A nanobody against ribosomal protein bL27

The starting design is a nanobody that rests all three CDR loops and part of its framework against large ribosomal subunit protein bL27 from Deinococcus radiodurans. All structures and binding effects here are model predictions, and experiments might show otherwise.

Target: MAHKKGVGSSKNGRDSNPKYLGVKKFGGEVVKAGNILVRQRGTKFKAGQGVGMGRDHTLFALSDGKVVFINKGKGARFISIEAAQTEVAAD

Starting binder: QLQLVESGGGLVQAGGSMRLSCAASGSASNYYDGWHRQAPGKQRELVAAIDGGSTQYDDSVKGRFTISRDNTKNTVYLQMNSLKVEDTAVYYCARWDTDGDIRLYWGQGTQVTVSS

A model of the two together, with the target as the first chain:
Amino acid sequence: MAHKKGVGSSKNGRDSNPKYLGVKKFGGEVVKAGNILVRQRGTKFKAGQGVGMGRDHTLFALSDGKVVFINKGKGARFISIEAAQTEVAAD
Amino acid sequence: QLQLVESGGGLVQAGGSMRLSCAASGSASNYYDGWHRQAPGKQRELVAAIDGGSTQYDDSVKGRFTISRDNTKNTVYLQMNSLKVEDTAVYYCARWDTDGDIRLYWGQGTQVTVSS
Repeated sequence: MAHKKGVGSSKNGRDSNPKYLGVKKFGGEVVKAGNILVRQRGTKFKAGQGVGMGRDHTLFALSDGKVVFINKGKGARFISIEAAQTEVAAD
Repeated sequence: QLQLVESGGGLVQAGGSMRLSCAASGSASNYYDGWHRQAPGKQRELVAAIDGGSTQYDDSVKGRFTISRDNTKNTVYLQMNSLKVEDTAVYYCARWDTDGDIRLYWGQGTQVTVSS
């Protein structure tokens, strides 16, 4: 029998790359467009403003800025990106 | 290897209109397209994004700008109306390839200058 079943077939935990499920960026954290925000199997978190969702339900930044978690009632939880406003004061 | 090429920028008077185009040279089955802009001395900011049927806009451009996409031409557009001096910036086309890990691609940018 090929080693495929016995070698590398652990469910998870053996794959220590950034594909683990979970929140990858916290509220208030500064991110850049393209950063992964949440890896999830379902839509526990939904995409708010400045956030996109991939087919695997991964949430990612469309915008640079700060991560904001928003509860919109009825248990709906959204992740949005708030544009950084402190750089405007530098002009 | 995806390439994005913007066109349509230039000089326009305040109150005027302009349409930007972004032609993509590759294909993907799942992606977002968007426009960002960067004014001198400021961070690049998201202007608009589209993913097939849903659109998003920055509050500063809602009602004035419209993003649209023509999948048969693999081209995304930004229609800019009622332009203001503060819309002056380099506008960048962006595409997020959402198959598997997220891959972000940028165009070279096109200058939009709104004069009073």

Numbering is sequential along each chain, not by an antibody scheme, and residues are the binder's unless marked as the target's. Tyr32, Trp96, Thr98 and Ile102 gather around target Phe60, with both aromatics also covering target Leu62. Tyr32, His36, Gln56 and Trp96 hydrogen-bond to the target's backbone, while Asn30 lies against target Arg55. Each round modifies the incumbent, the best design so far, and is compared with it.

Round 1 puts aspartate in place of Gly100, which has no lasting contact, and valine in place of Ile102, which touches target Ile36 and Phe60. The ranking hardly moves. Valine keeps both partners, and the Asp100 backbone hydrogen-bonds to target Lys19 without evident benefit.

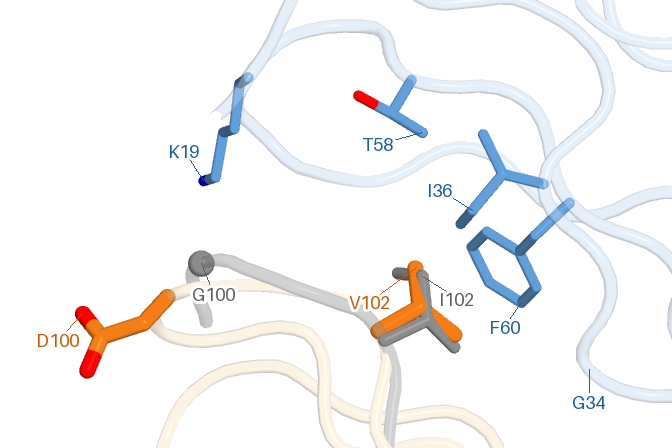
Valine in place of Ile102 and aspartate in place of Gly100 near target Lys19, Ile36 and Phe60, with old side chains gray, new ones orange and target residues blue. Here and below, any dashes link polar atoms that lie close in one sampled model; the text follows the consensus of the predictions, so the two can differ.

Round 2 pairs valine in place of Ile102 with tyrosine in place of Trp96, which bonds to the backbone of target Ala61. Predicted affinity decreases. Tyrosine still covers target Phe60 and Leu62, but positions 32, 36 and 96 lose their bonds to the target's backbone, suggesting poorer seating in this sequence context.

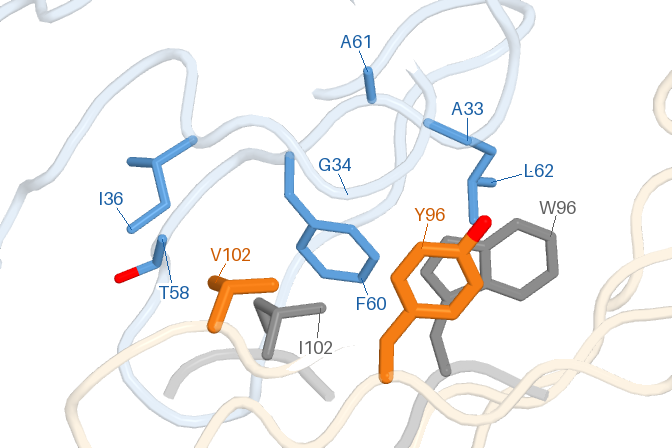
Tyrosine in place of Trp96 and valine in place of Ile102, near target Phe60, Ala61 and Leu62.

Round 3 tries isoleucine in place of Tyr32, glutamate in place of Thr98 and phenylalanine in place of Ile102, all around target Phe60, plus isoleucine in place of Leu104, against target Ala33. The design ranks lower. Ile32 retains only target Phe60, and Glu98 approaches target Asp56, so lost packing and charge repulsion may both contribute.

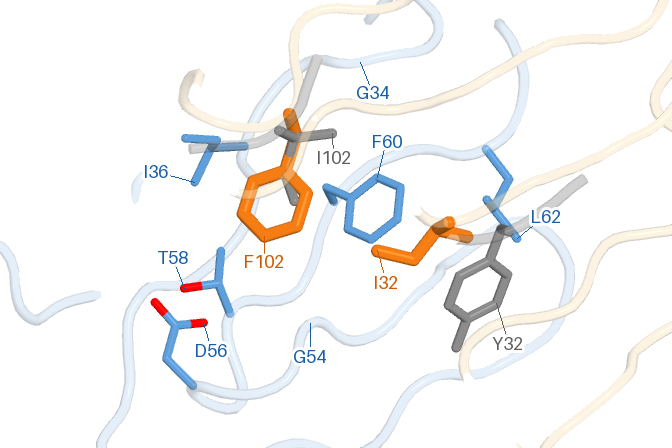
Phenylalanine in place of Ile102 and isoleucine in place of Tyr32, near target Ile36 and Phe60.

Round 4 places histidine in place of Asn30, beside target Arg55, and, around target Phe60, leucine in place of Tyr32, glutamine in place of Thr98 and alanine in place of Ile102. The predicted effect is neutral. Leucine and alanine touch less of the target, perhaps offset by new hydrogen bonds from His30 and Gln98.

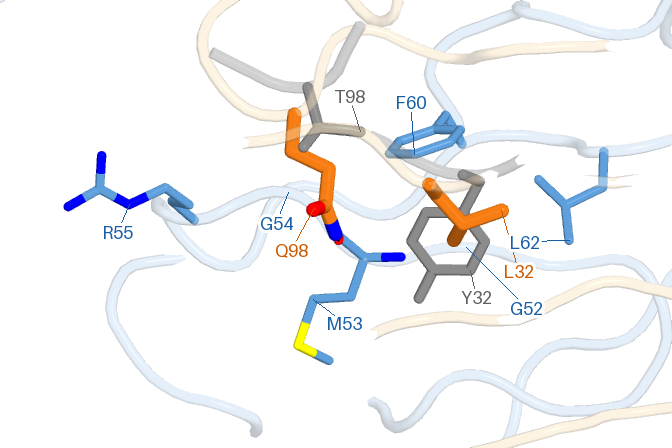
Leucine in place of Tyr32 and glutamine in place of Thr98, near target Met53 and Phe60.

Round 5 introduces tryptophan in place of Tyr32, over target Gly52, Phe60 and Leu62, and aspartate in place of Ser29, Asn30 and Gly100, of which only Asn30 steadily touches the target. The set is predicted to strengthen binding slightly and becomes the incumbent. Trp32 preserves tyrosine's contacts, including the bond to the backbone of target Met53. Asp30 bonds to the backbone of target Arg55, and Ala49 reaches target Leu62. A broader ring and negative charge near arginine could each help.

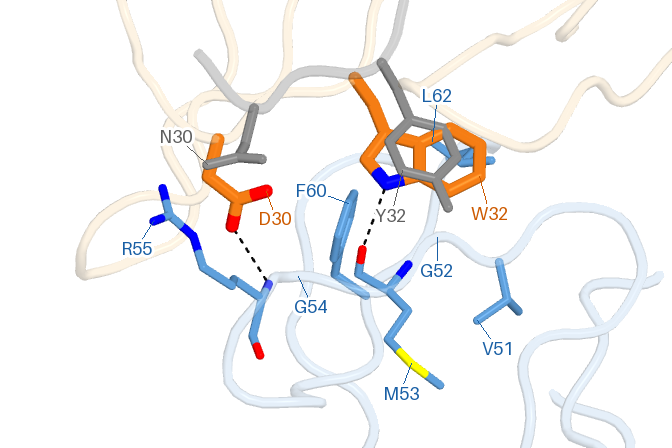
Tryptophan in place of Tyr32 and aspartate in place of Asn30, near target Met53, Arg55 and Phe60.

Round 6 has glutamate in place of Asp29 and leucine in place of Asp58, which graze target Arg55 and Gln49 respectively. Predicted affinity holds level. Glu29 forms a salt bridge with target Arg55 and others appear elsewhere, but such pairs may gain little in competition with water.

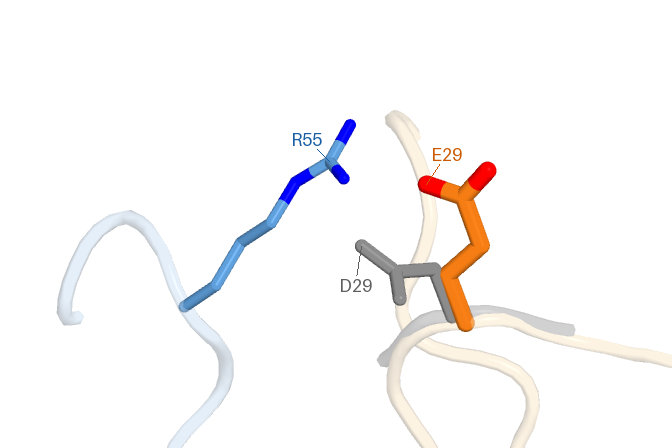
Glutamate in place of Asp29, beside target Arg55.

Round 7 changes two residues lying on target Leu62, with asparagine in place of Trp32 and tyrosine in place of Ala49. The modelled interaction gets far weaker, and the binder can no longer be placed reliably. Removing a large hydrophobic ring, crowding a small site, or both could be responsible.

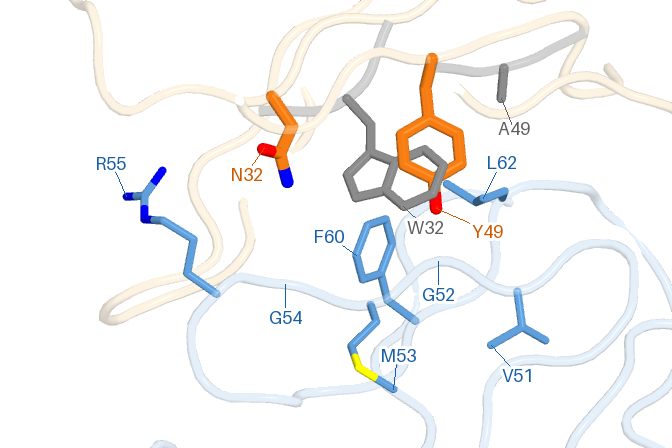
Asparagine in place of Trp32 and tyrosine in place of Ala49, with target Phe60 and Leu62.

Round 8 tests histidine in place of Asp58, at the edge of target Gln49, and tyrosine in place of Thr98, against target Gly54 and Phe60. It ranks about the same. Tyr98 hydrogen-bonds to target Arg39, Asp56 and Thr58 but leaves target Phe60, possibly an even trade.

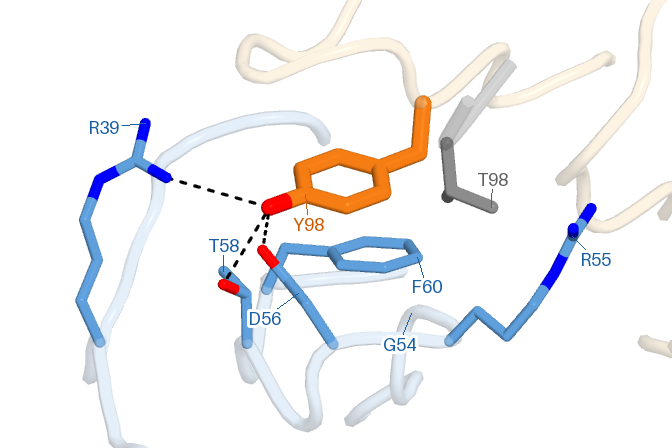
Tyrosine in place of Thr98, near target Arg39, Asp56 and Thr58.

Round 9 puts isoleucine in place of Trp32, phenylalanine in place of Trp96 and leucine in place of Ile102, all on target Phe60, and serine in place of Asp100, which brushes target Lys19. Predicted affinity decreases sharply. No dependable binding arrangement emerges, plausibly because both tryptophans, with their packing and hydrogen bonds, go at once.

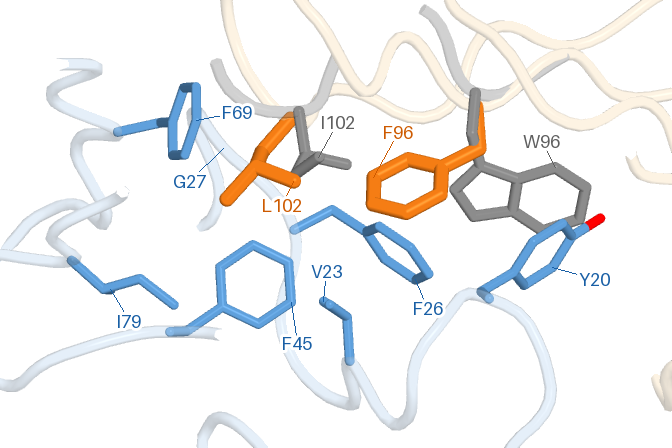
Leucine in place of Ile102 and phenylalanine in place of Trp96, with the old binder overlaid on the new pose near target Tyr20, Phe26 and Phe45.

Round 10 combines proline in place of Asp29 and asparagine in place of Asp30, by target Arg55, with valine in place of both Thr98 and Ile102, on target Phe60. The modelled interaction is essentially unchanged. Both valines keep target Phe60 and Asn30 hydrogen-bonds to target Arg55, which may explain the tolerance.

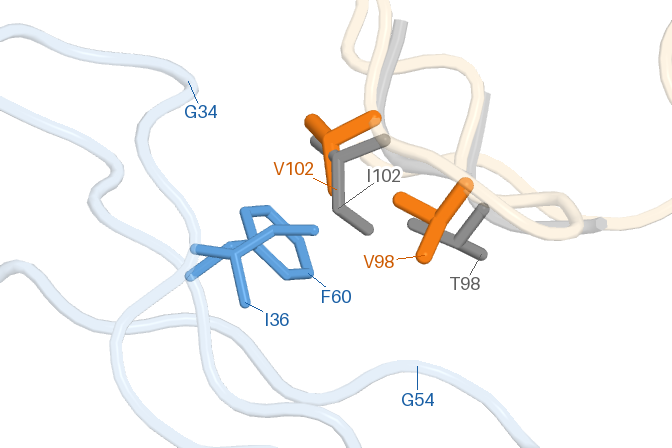
Valine in place of both Ile102 and Thr98, near target Ile36 and Phe60.

Round 11 takes tyrosine in place of Trp96, still bonded to the backbone of target Ala61, and valine in place of Thr98, on target Gly54 and Phe60. The predicted effect is positive, and both substitutions enter the incumbent. Tyr96 keeps the packing and bonds to the backbone of target Leu62, while Val98 rests on target Phe60. Tyrosine lacks that bond in round 2, so its value probably depends on its neighbours.

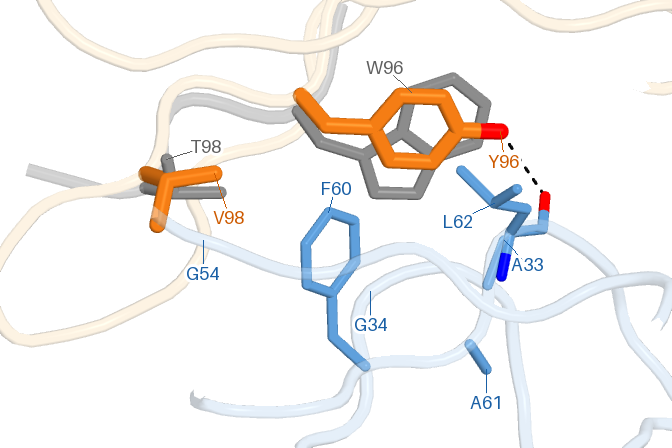
Tyrosine in place of Trp96 and valine in place of Thr98, near target Phe60 and Leu62.

Round 12 uses threonine in place of Asp29, now salt-bridged to target Arg55; asparagine in place of Asp51, which skims target Met53; glycine in place of the unengaged Asp99; and valine in place of Ile102. The ranking stays level. Thr29 keeps a backbone bond to target Arg55, suggesting the salt bridge is dispensable.

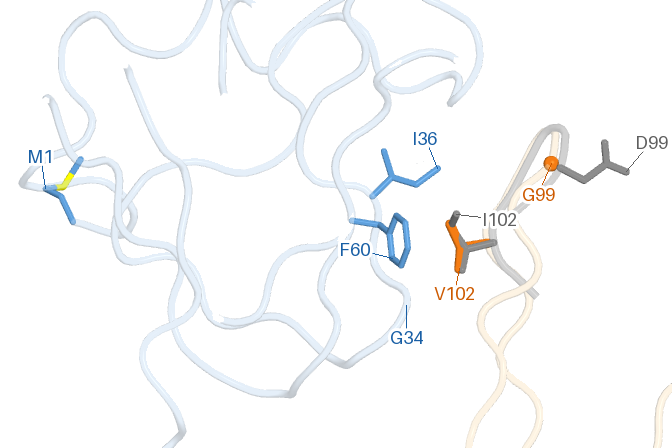
Valine in place of Ile102 and glycine in place of Asp99, with target Ile36 and Phe60.

Round 13 sets aspartate in place of Ala28 and Gly52, neither in steady contact, with tryptophan in place of Tyr96 and valine in place of Ile102, both on target Phe60. Predicted binding changes little. Trp96 bonds to the target's backbone at Ala61 instead of Leu62, so either ring seems to serve here.

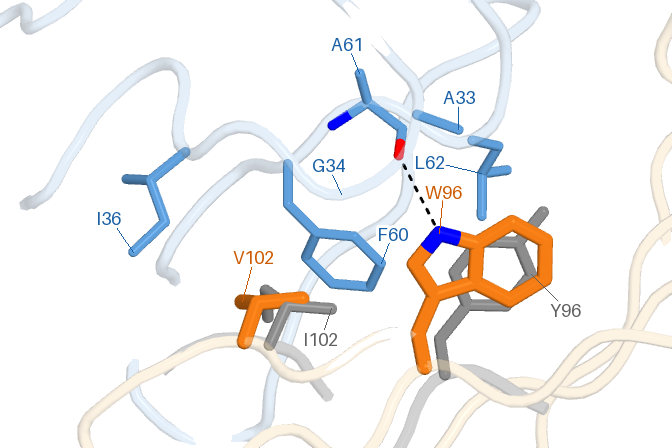
Tryptophan in place of Tyr96 and valine in place of Ile102, near target Phe60, Ala61 and Leu62.

Round 14 brings leucine in place of Asp30, threonine in place of Gln56, serine in place of Tyr57 and tryptophan in place of Asp100. Gln56 bonds to the target's backbone at Gly48, Gly50 and Val51; the others bond to target Arg55, Gln49 and Arg39 respectively. The design ranks far lower. Of these bonds, only the backbone bond from position 57 survives. Threonine is probably too short to replace glutamine, though its share of the loss is not isolated.

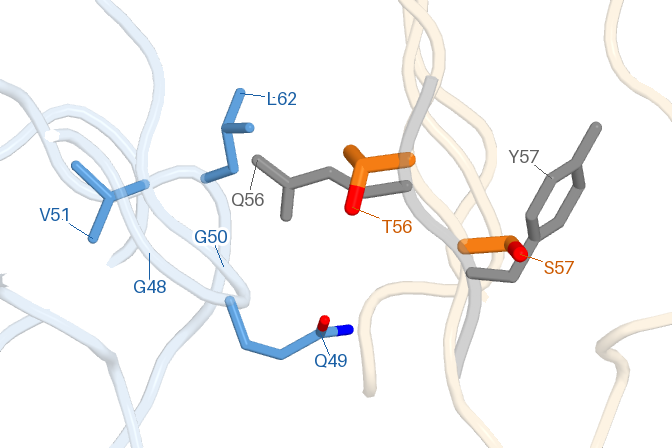
Threonine in place of Gln56 and serine in place of Tyr57, near target Gly48 through Val51.

Round 15 tries glutamine in place of Asp29, valine in place of Asp51, tryptophan in place of Tyr96 and leucine in place of Asp101. Asp29 and Tyr96 bond to target Arg55 and Leu62 respectively; the others make only glancing contact. This is predicted to weaken binding greatly. Gln29 and Val51 sit clear of the target, and Asp30 trades its bond to the backbone of target Arg55 for a salt bridge. CDR1 may loosen, but the contacts do not fully explain so large a drop.

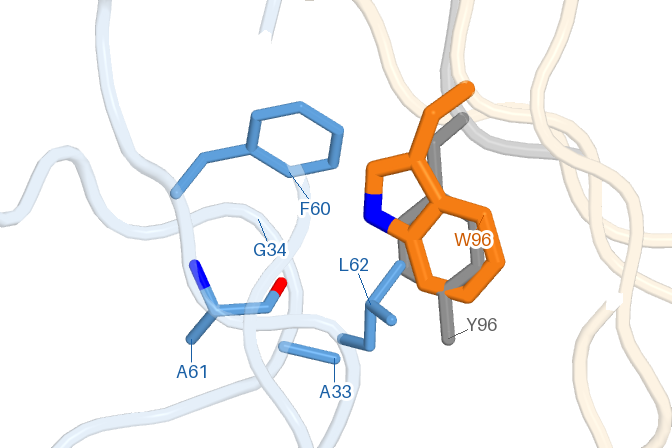
Tryptophan in place of Tyr96, near target Phe60, Ala61 and Leu62.

Round 16 joins threonine in place of Asp29, at target Arg55, and aspartate in place of the unengaged Gly52 with tryptophan in place of Tyr96 and valine in place of Ile102, on target Phe60. Predicted affinity is about the same. The central packing and the backbone bond from position 29 persist, which may be enough.

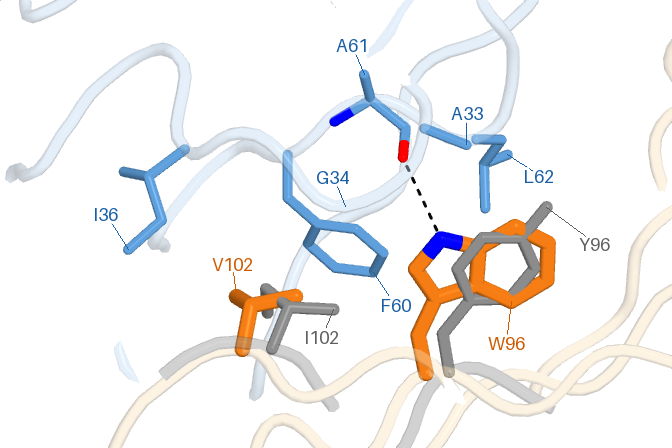
Tryptophan in place of Tyr96 and valine in place of Ile102, near target Ile36, Phe60 and Leu62.

Round 17 puts aspartate in place of Gly52, valine in place of Asp97 and glycine in place of Asp99, none in steady contact, plus valine in place of Ile102, on target Gly34, Ile36 and Phe60. The design ranks slightly higher and becomes the incumbent. Val102 keeps the same partners and Gly99 merely grazes target Arg39, so the contacts leave the gain unexplained.

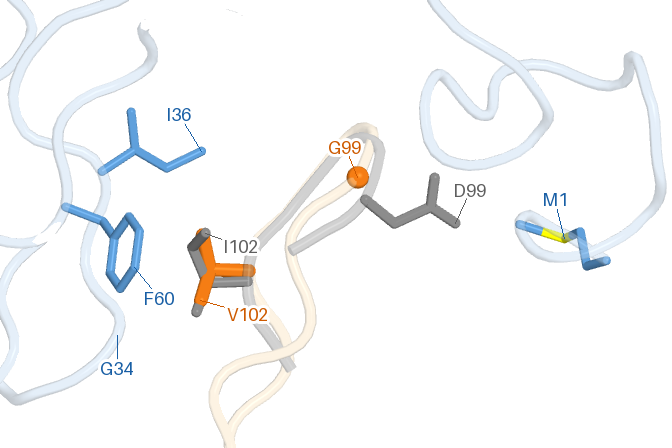
Valine in place of Ile102 and glycine in place of Asp99, with target Gly34, Ile36 and Phe60.

Round 18 has glutamine in place of Asp29 and Asp30, both at target Arg55; phenylalanine in place of Tyr96, bonded to target Leu62; and leucine in place of Asp100, whose backbone bonds to target Arg39. The modelled interaction gets slightly weaker. Phe96 adds packing on target Ala33 and Gly34 but cannot make tyrosine's hydrogen bond, Leu46 and Ala49 leave target Leu62, and the Asp29 salt bridge goes. Any of these losses could contribute.

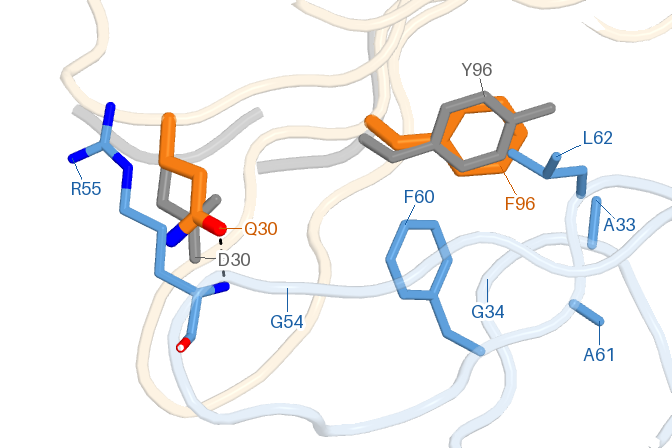
Phenylalanine in place of Tyr96 and glutamine in place of Asp30, near target Arg55, Phe60 and Leu62.

The best design overall comes from round 17 and carries the substitutions of rounds 5, 11 and 17. It ranks far higher than the start, and its interface is predicted with confidence.

Final binder: QLQLVESGGGLVQAGGSMRLSCAASGSADDYWDGWHRQAPGKQRELVAAIDDGSTQYDDSVKGRFTISRDNTKNTVYLQMNSLKVEDTAVYYCARYVVGDDVRLYWGQGTQVTVSS

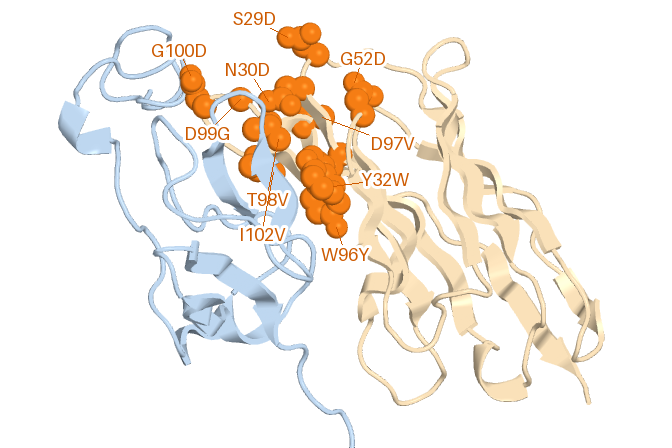
The whole final complex, with the target pale blue, the binder pale orange and side chains that differ from the start as orange spheres.

The predictions favor a binder that covers target Phe60 and Leu62 with aromatic rings able to hydrogen-bond to nearby backbone: tryptophan at binder position 32, and tyrosine or tryptophan at 96, depending on context. Aliphatic side chains complete the cover, with Val98 and Val102 on target Phe60, Leu46 and Ala49 on target Leu62, and Leu104 on target Ala33. Position 102 accepts isoleucine or valine.

Around that patch, the predictions favor keeping the long polar side chain of Gln56 against the target's backbone, and CDR1 close to target Arg55. Aspartates at binder positions 29 and 30 suit that arginine, although several neutral residues are tolerated. Extra salt bridges at the rim bring no clear predicted gain. The choices to avoid, each seen only alongside other substitutions, are isoleucine or asparagine at 32, a bulky ring at 49, a shortened side chain at 56, phenylalanine at 96, and a negative charge at 98 beside target Asp56.